# Minibinder substitutions against an Actinomycetes DUF35 domain-containing protein

The target was a DUF35 domain-containing protein from Actinomycetes.

Target sequence: MTSTSAEPDLYSIDDVGVPTLFGARDTAGNISFPYQTYGSVFNGDHGAFLTRTPLCGVGTVTAATTVFHRSNDGTPTPVRVASIALEEGPLIRAVLADGSAARPGDTVTATTVEIRRDGNTVRELRFALADSKEDA

Starting binder: SKSKSIIDFRQFVQLLTQFLNMFLSKKEIIEMAEELLENVGDADALEKILDKYMMFYDDEDYKELIKEFKNNYKKDPESIKEMLQEMIKWYRQ

Co-folded model of the target and the binder:
Amino acid sequence: MTSTSAEPDLYSIDDVGVPTLFGARDTAGNISFPYQTYGSVFNGDHGAFLTRTPLCGVGTVTAATTVFHRSNDGTPTPVRVASIALEEGPLIRAVLADGSAARPGDTVTATTVEIRRDGNTVRELRFALADSKEDA
Amino acid sequence: SKSKSIIDFRQFVQLLTQFLNMFLSKKEIIEMAEELLENVGDADALEKILDKYMMFYDDEDYKELIKEFKNNYKKDPESIKEMLQEMIKWYRQ
């Protein structure tokens, strides 16, 4: 098992496996995800005018759907994807963890799952229901 | 014309980047960007290249984003070219 991020440009993973997302802040204070310095974001800022800012990975699901991704071997793979409004403001699209019952309105947090990529094991970003017991 | 296109283009870039990183390797993203740059004079070729790399099975949001990419490219091709060049630099590091 490894703590290697599958997308180190998008998020880092700490010693206990908790991811931190990398957002971008422009000179007007707008925040987006992911951090990247290419293209015009909100106001034409790029390069040194974009500041990398950590995002805690907590948000609210606004929509969820199943999409099918075509892998290299041509097999369609169903993936649950959600639109998530992060606490810091960005609306992002991200993959929900397998077995998560997250629905619109639910609070979700960033987590990772172990996957195989090119014979290596890396940790991919997922979102899952916040780890709290909703008792009834 | 840049204000509307920039707002929609920014949303497209964010969504495109998120989709790319969910399904494509860094190498494939660079290859897509390089192929797009080689064809910057042909908006229909750009659409075919994006479709080649971004086949997500008739996703309506994807179709709308491709339309927006093509429209923004026709109106401001230099902004698209700069984005692609910076994307390649970003992923190669």

All structures and binding changes here came from computational prediction, not measurement.

## Leu23, Phe90 and Phe91

The first mutant carried leucine in place of Phe23 (helix 1) and phenylalanine in place of both Trp90 and Tyr91 (helix 5). On the target, Phe23 had touched Val67 and His69, Trp90 had covered Tyr35, Gln36 and Tyr38, and Tyr91 had met Tyr38.

The mutant was predicted to bind worse than the starting design, which remained the baseline. No reliable pose emerged, leaving the cause uncertain.

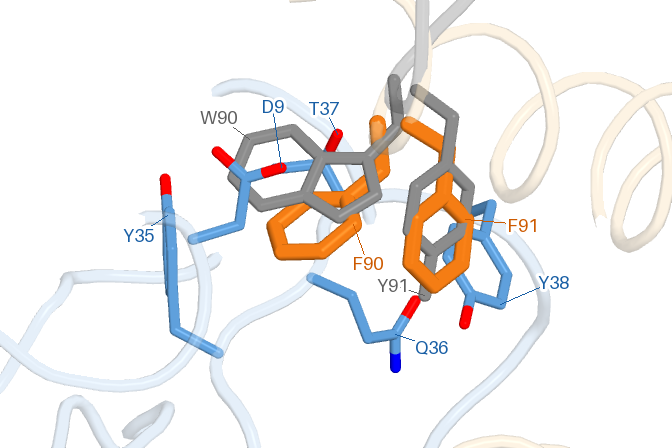
Phenylalanine in place of Trp90 and Tyr91, overlaid on the earlier pose near target Tyr35, Gln36 and Tyr38, with old side chains gray, new ones orange and target residues blue. Only one of the repeated predictions is pictured each time, with dashes for its possible hydrogen bonds; the description keeps to bonds found in a majority of the models.

## Leu7, Tyr21, Glu61 and Phe90

Helix 1 received leucine in place of Ile7, which lacked steady contact, and tyrosine in place of Asn21, which touched target Leu10. Glutamate in place of Asp61 (helix 4) altered a salt-bridge partner of target Arg93, and phenylalanine in place of Trp90 returned.

Together they were expected to enhance affinity greatly, and all were kept. Tyr21 added target Phe33, Pro34 and Arg93, hydrogen-bonding to the Arg93 backbone. Phe90 added target Leu10 and Thr37, while Glu61 preserved the bridge. Broader aromatic packing probably helped, though no substitution was isolated.

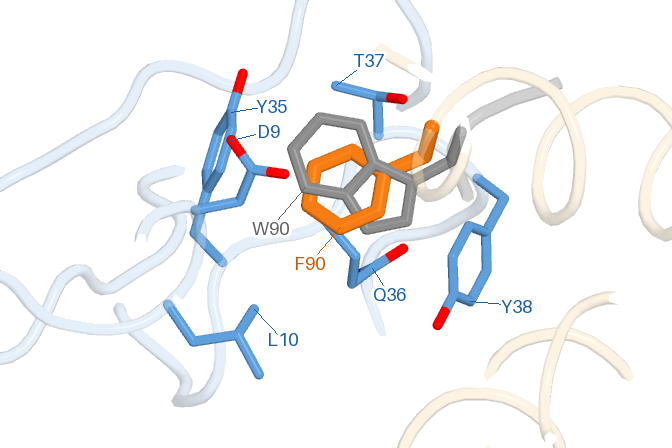
Phenylalanine in place of Trp90, near target Leu10 and Tyr35 through Tyr38.

## Ile14 and Leu26

Isoleucine in place of Gln14 (helix 1) accompanied leucine in place of Lys26 (helix 2). Gln14 had hydrogen-bonded to target Ser32 and touched Val41; the Lys26 backbone had bonded to target Glu7.

The pair was predicted to destabilize the complex and was dropped. Ile14 lay against target Tyr38, Gly39 and Val41, and Leu26 against Glu7. Nonpolar packing apparently did not repay the lost hydrogen bonds.

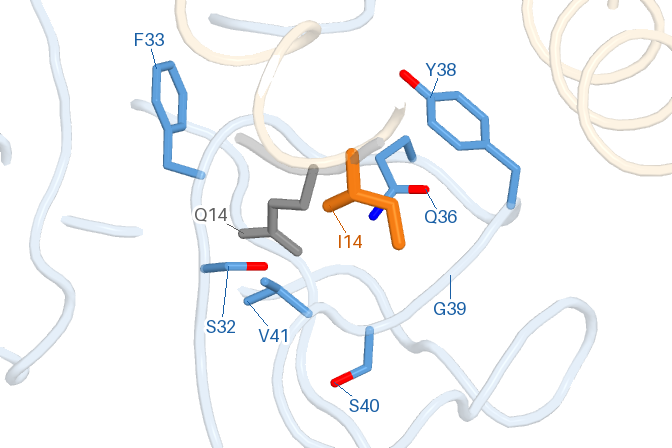
Isoleucine in place of Gln14, near target Ser32, Tyr38 and Val41.

## Glu19 and Phe25

This mutant had glutamate in place of Phe19 (helix 1) and phenylalanine in place of Ser25 (a loop). The old residues had rested on target Arg93 and Arg117, respectively.

Affinity was expected to fall, so the baseline stood. Phe25 still met target Arg117 and Glu19 formed a salt bridge with Arg93, but the binder shifted. An exposed charge pair may have been worth less than a ring against arginine.

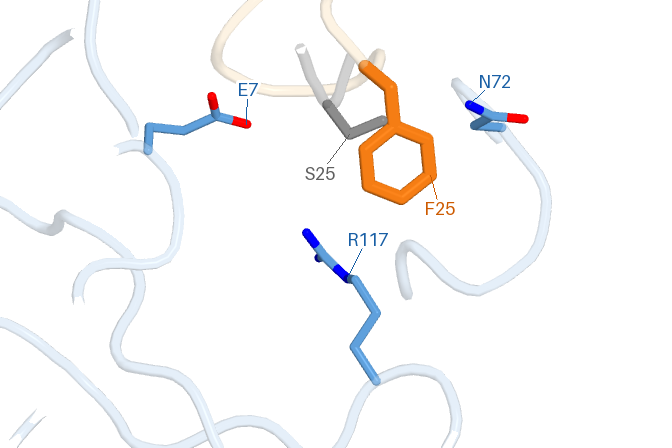
Phenylalanine in place of Ser25, near target Glu7, Asn72 and Arg117.

## Phe15, Glu22 and Leu23

Helix 1 took phenylalanine in place of Leu15, glutamate in place of Met22 and leucine in place of Phe23. Leu15 had no steady partner. Met22 had covered target Val81 and Arg93 through Val95, and Phe23 target Val67, His69 and Val79.

Predicted to bind far worse, the mutant was discarded. The pose moved, Glu22 retained only target Ala94, and Leu23 left its patch. This largely nonpolar surface probably suited neither a charge nor the loss of a ring.

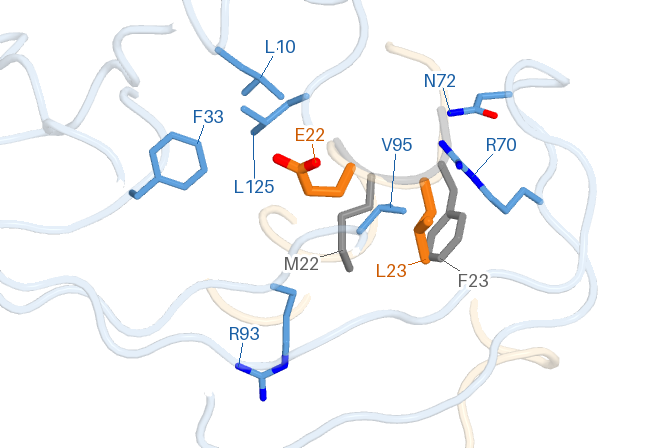
Glutamate in place of Met22 and leucine in place of Phe23, near target Arg70, Arg93 and Val95.

## Arg11 and Tyr83

Arginine in place of Gln11 (helix 1) came with tyrosine in place of Met83 (helix 5). Gln11 had hydrogen-bonded to the backbone of target Val41, while Met83 only grazed target Tyr38.

The pair was predicted to stabilize the complex and joined the baseline. Arg11 found no steady partner, but Tyr83 settled against target Tyr38, and binder Arg10 bonded to the target backbone at Phe42 and Asn43. Either change might have explained the gain.

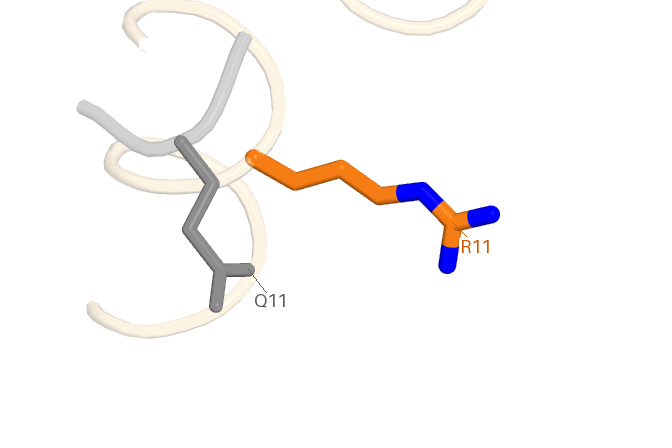
Arginine in place of Gln11, with the old binder overlaid on the new pose and no target residue close enough to draw.

## Tyr10, Gly55 and Ile57

The substitutions were tyrosine in place of Arg10 (helix 1), glycine in place of Met55 (helix 3) and isoleucine in place of Tyr57 (a loop). Arg10 had gripped target Val41 through Asn43, Met55 had packed and backbone-bonded with target Arg70, and Tyr57 had brushed target Phe68 and His69.

They were expected to reduce affinity sharply and were dropped. Tyr10 reached the same target loop without hydrogen bonds, while Gly55 and Ile57 disengaged. Losing anchors at two sites was the likely cost.

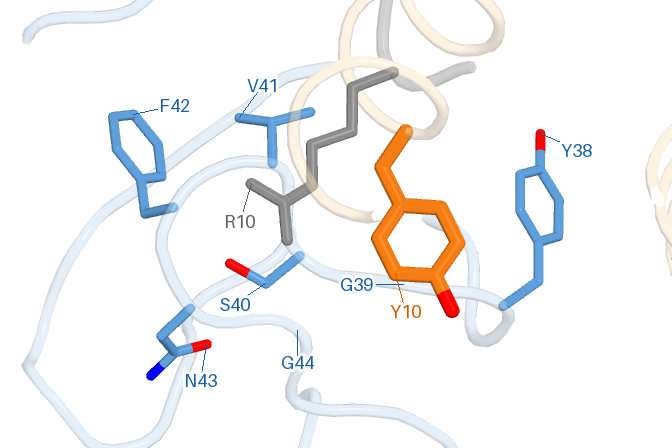
Tyrosine in place of Arg10, beside target Tyr38 through Gly44.

## Ile21, Trp87 and Met90

Here the binder had isoleucine in place of Tyr21, tryptophan in place of Met87 (helix 5) and methionine in place of Phe90. Tyr21 had contacted target Phe33, Pro34 and Arg93; Met87, target Tyr38; and Phe90, target Leu10 and Tyr35 through Tyr38.

A large destabilization was predicted, and the baseline held. In a shifted pose, Ile21 touched only target Leu10, Trp87 had no steady contact, and Met90 skimmed target Gln36. Flexible methionine probably could not replace a flat ring there.

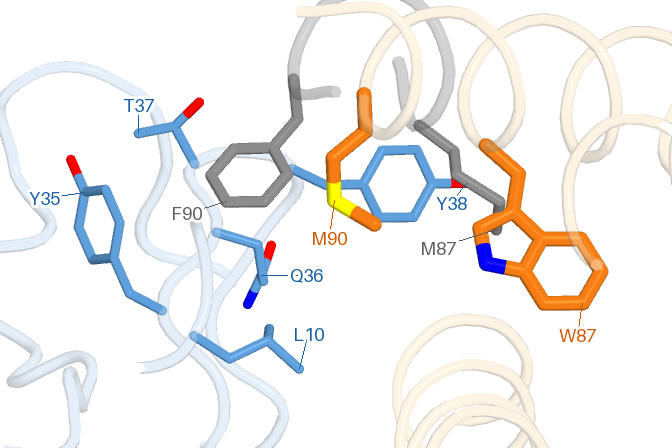
Methionine in place of Phe90 and tryptophan in place of Met87, near target Tyr35 through Tyr38.

## Val17, Ile22 and Lys86

This mutant combined valine in place of Thr17 (helix 1), isoleucine in place of Met22 and lysine in place of Glu86 (helix 5). On the target, Thr17 had touched Pro34, Met22 Val81 and Arg93 through Val95, and Glu86 Tyr38.

It was predicted to bind better and became the baseline. Ile22 kept target Arg93 through Val95, Lys86 kept Tyr38, and Val17 made only glancing contact. The pose shifted, bringing binder Leu7 onto target Phe42 and Asn43, but the contacts did not clearly explain the gain.

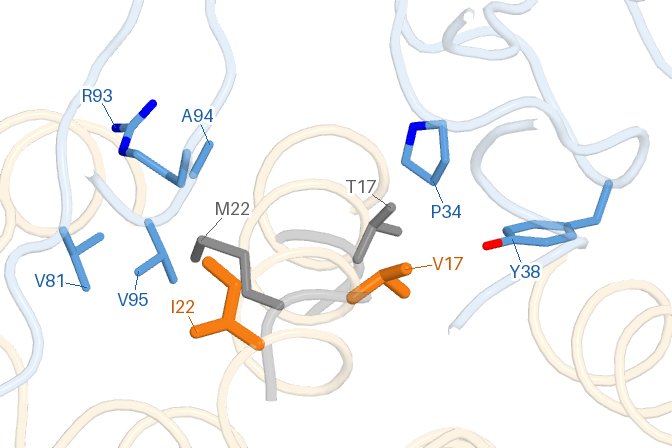
Isoleucine in place of Met22 and valine in place of Thr17, near target Pro34, Ala94 and Val95.

## Ala7, Val10, Ala22 and Gly23

Helix 1 received alanine in place of Leu7, valine in place of Arg10, alanine in place of Ile22 and glycine in place of Phe23. Leu7 and Arg10 had held the target's Gly39–Asn43 loop, Ile22 its Arg93 through Val95, and Phe23 its Val67, His69, Val79 and Val81.

Affinity was expected to drop steeply, and none was kept. The binder moved, Ala7 disengaged, Val10 retained only target Val41, and Ala22 and Gly23 lost most of the former packing. Small side chains probably left both patches underfilled.

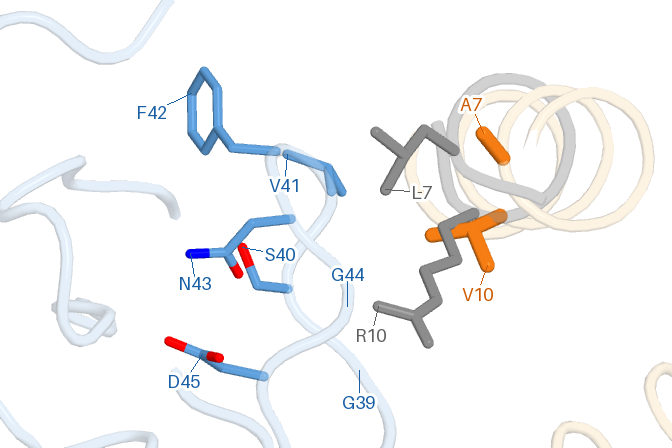
Valine in place of Arg10 and alanine in place of Leu7, beside target Gly39 through Asp45.

## Ala10, Ala14 and Trp18

Alanine in place of both Arg10 and Gln14 accompanied tryptophan in place of Gln18, all in helix 1. Arg10 had bonded to the target backbone at Ser40 and Asn43, and Gln18 at Phe33 and Arg93. Gln14 had touched target Val41.

The mutant was predicted to bind much worse and was set aside. Trp18 packed broadly, including against target Leu10, Ile92 and Leu125, and kept the Arg93 bond. The other three hydrogen bonds vanished, suggesting that added bulk could not compensate.

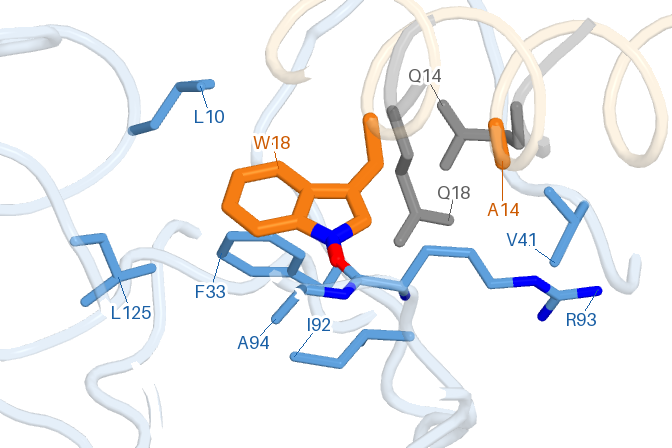
Tryptophan in place of Gln18 and alanine in place of Gln14, near target Phe33, Val41 and Arg93.

## Ile2 and Tyr19

Isoleucine in place of Lys2 changed an N-terminal residue without steady contacts, and tyrosine in place of Phe19 altered the ring against target Arg93.

The pair was expected to enhance affinity and was carried forward. Tyr19 stayed on target Arg93, while Ile2 reached target Asn43 and Gly44. Wider coverage of that loop plausibly helped.

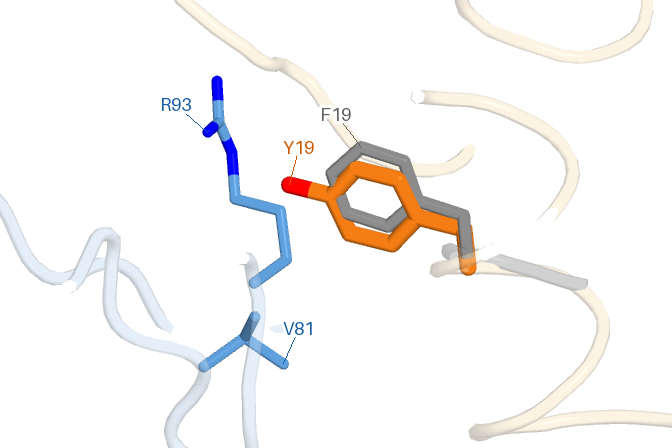
Tyrosine in place of Phe19, near target Val81 and Arg93.

## Phe15, Lys21, Tyr23 and Leu90

This mutant carried phenylalanine in place of Leu15, lysine in place of Tyr21, tyrosine in place of Phe23 and leucine in place of Phe90. On the target, Leu15 had touched Arg93, Tyr21 Glu7 and Leu10, Phe23 the Val67 patch, and Phe90 Tyr35, Gln36 and Tyr38.

The set was predicted to destabilize the complex severely, so the baseline stayed. Without a dependable pose, the loss could not be traced to particular contacts.

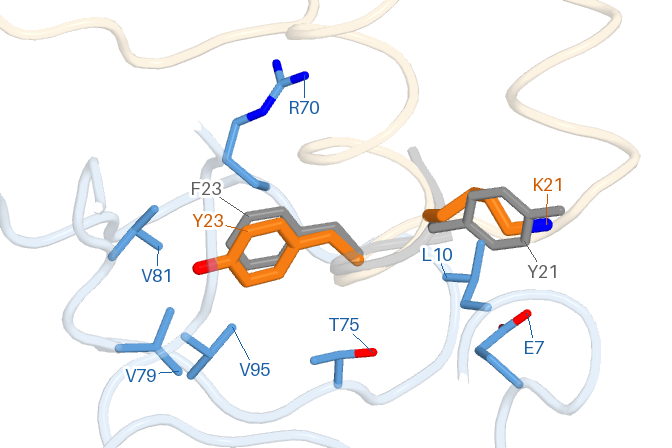
Tyrosine in place of Phe23 and lysine in place of Tyr21, near target Glu7, Leu10, Val79 and Val81.

## Ala40, Leu62 and Asp86

Alanine in place of Val40 (a loop) and leucine in place of Tyr62 (helix 4) changed residues lacking steady target contact. Aspartate in place of Lys86 altered one that touched target Tyr38 and hydrogen-bonded to His46.

Better binding was predicted, and all three were kept. Asp86 retained only target Tyr38, and Ala40 and Leu62 remained unengaged. Binder Arg11 bonded to the backbone of target Leu91, although it also approached the like-charged Arg93. Any benefit may have been indirect.

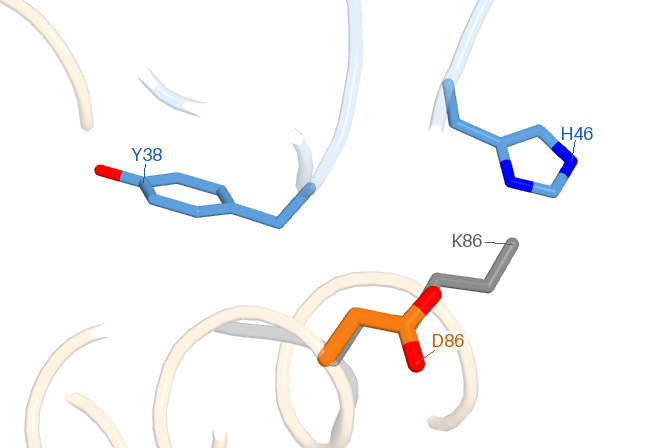
Aspartate in place of Lys86, near target Tyr38 and His46.

## Val14, Ser58 and Asn83

The binder took valine in place of Gln14, serine in place of Asp58 (a loop) and asparagine in place of Tyr83. Gln14 had touched target Phe33 and Val41, Asp58 had grazed target Thr65, and Tyr83 had covered target Tyr38 and Gly39.

These were expected to reduce affinity greatly and were dropped. Ser58 disengaged, Val14 moved toward target Tyr38, and Asn83 traded packing for a bond to that residue's backbone. The accompanying shift cost binder Ile2 its contacts, which probably contributed.

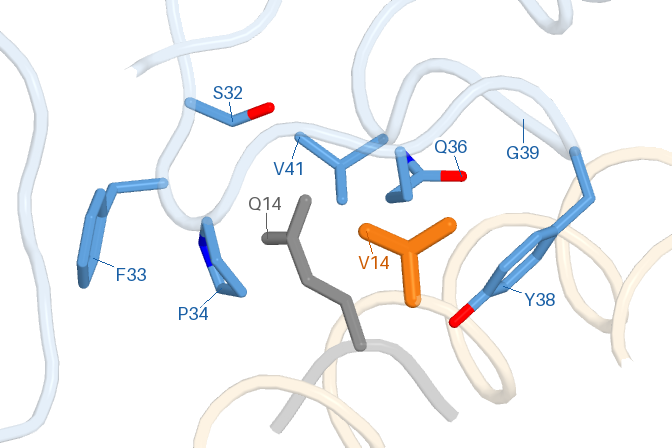
Valine in place of Gln14, near target Phe33, Tyr38 and Val41.

## Phe19, Pro21, Glu22 and Met83

This mutant had phenylalanine in place of Tyr19, proline in place of Tyr21, glutamate in place of Ile22 and methionine in place of Tyr83. On the target, Tyr19 had met Arg93, Tyr21 Glu7 and Leu10, Ile22 Ala94 and Val95, and Tyr83 Tyr38 and Gly39.

It was predicted to bind far worse, leaving the baseline unchanged. Phe19 packed more widely, but Pro21 lost target Leu10 and Met83 lost Gly39. Glu22 formed a salt bridge with target Arg126 yet sat near Glu124. Charge repulsion and proline's tendency to disrupt helices were plausible causes.

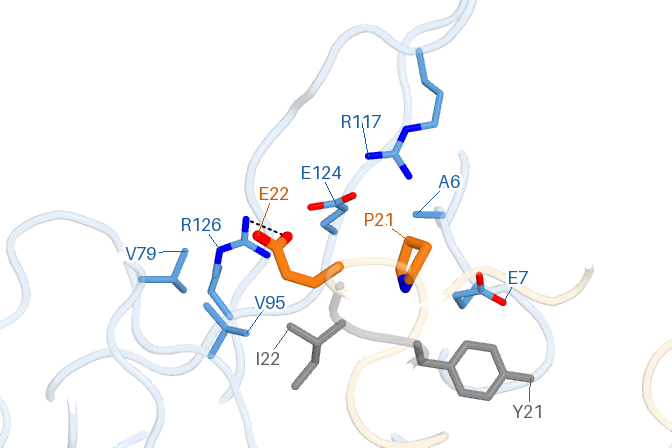
Glutamate in place of Ile22 and proline in place of Tyr21, near target Glu7, Val95, Glu124 and Arg126.

## What the predictions favored

The best design was the mutant that introduced Ala40, Leu62 and Asp86. It was predicted to bind far better than the start, with a confidently modelled interface.

Final binder: SISKSILDFRRFVQLLVQYLYIFLSKKEIIEMAEELLENAGDADALEKILDKYMMFYDDEELKELIKEFKNNYKKDPESIKEYLQDMIKFYRQ

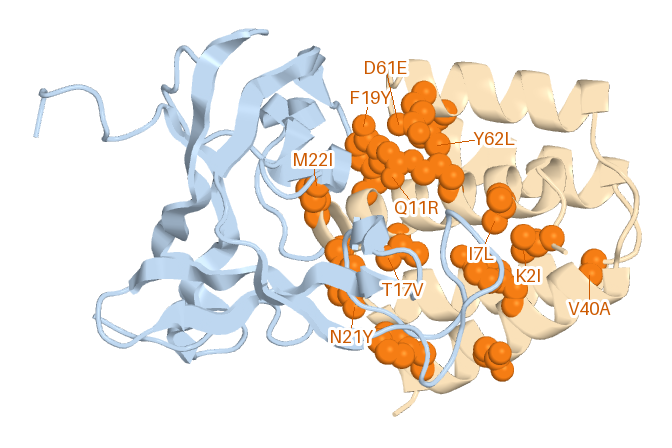
The final complex, with the target pale blue, the binder pale orange and side chains differing from the start as orange spheres.

Because substitutions came in groups, these preferences were inferences. Along helix 1, the predictions favored nonpolar Ile2 and Leu7 against the target's Val41–Gly44 loop, Arg10 and Gln18 bonding to the target backbone, and glutamine at position 14. They favored tyrosine at 21, a nonpolar residue at 22 against target Ala94 and Val95, and phenylalanine at 23 against target Val67, His69, Val79 and Val81.

Target Arg93 suited a ring at binder position 19 and salt bridges from binder Asp59 and Glu61. Around target Tyr38, helix 5 did best with aromatic residues at 83, 90 and 91, while position 86 tolerated either charge.

Mutants fared worse whenever they replaced the binder's Arg10, Gln14, Tyr21 or Phe23, put glutamate at 19 or 22, or removed the ring at 83 or 90. A new salt bridge or broader packing elsewhere did not make up for those changes.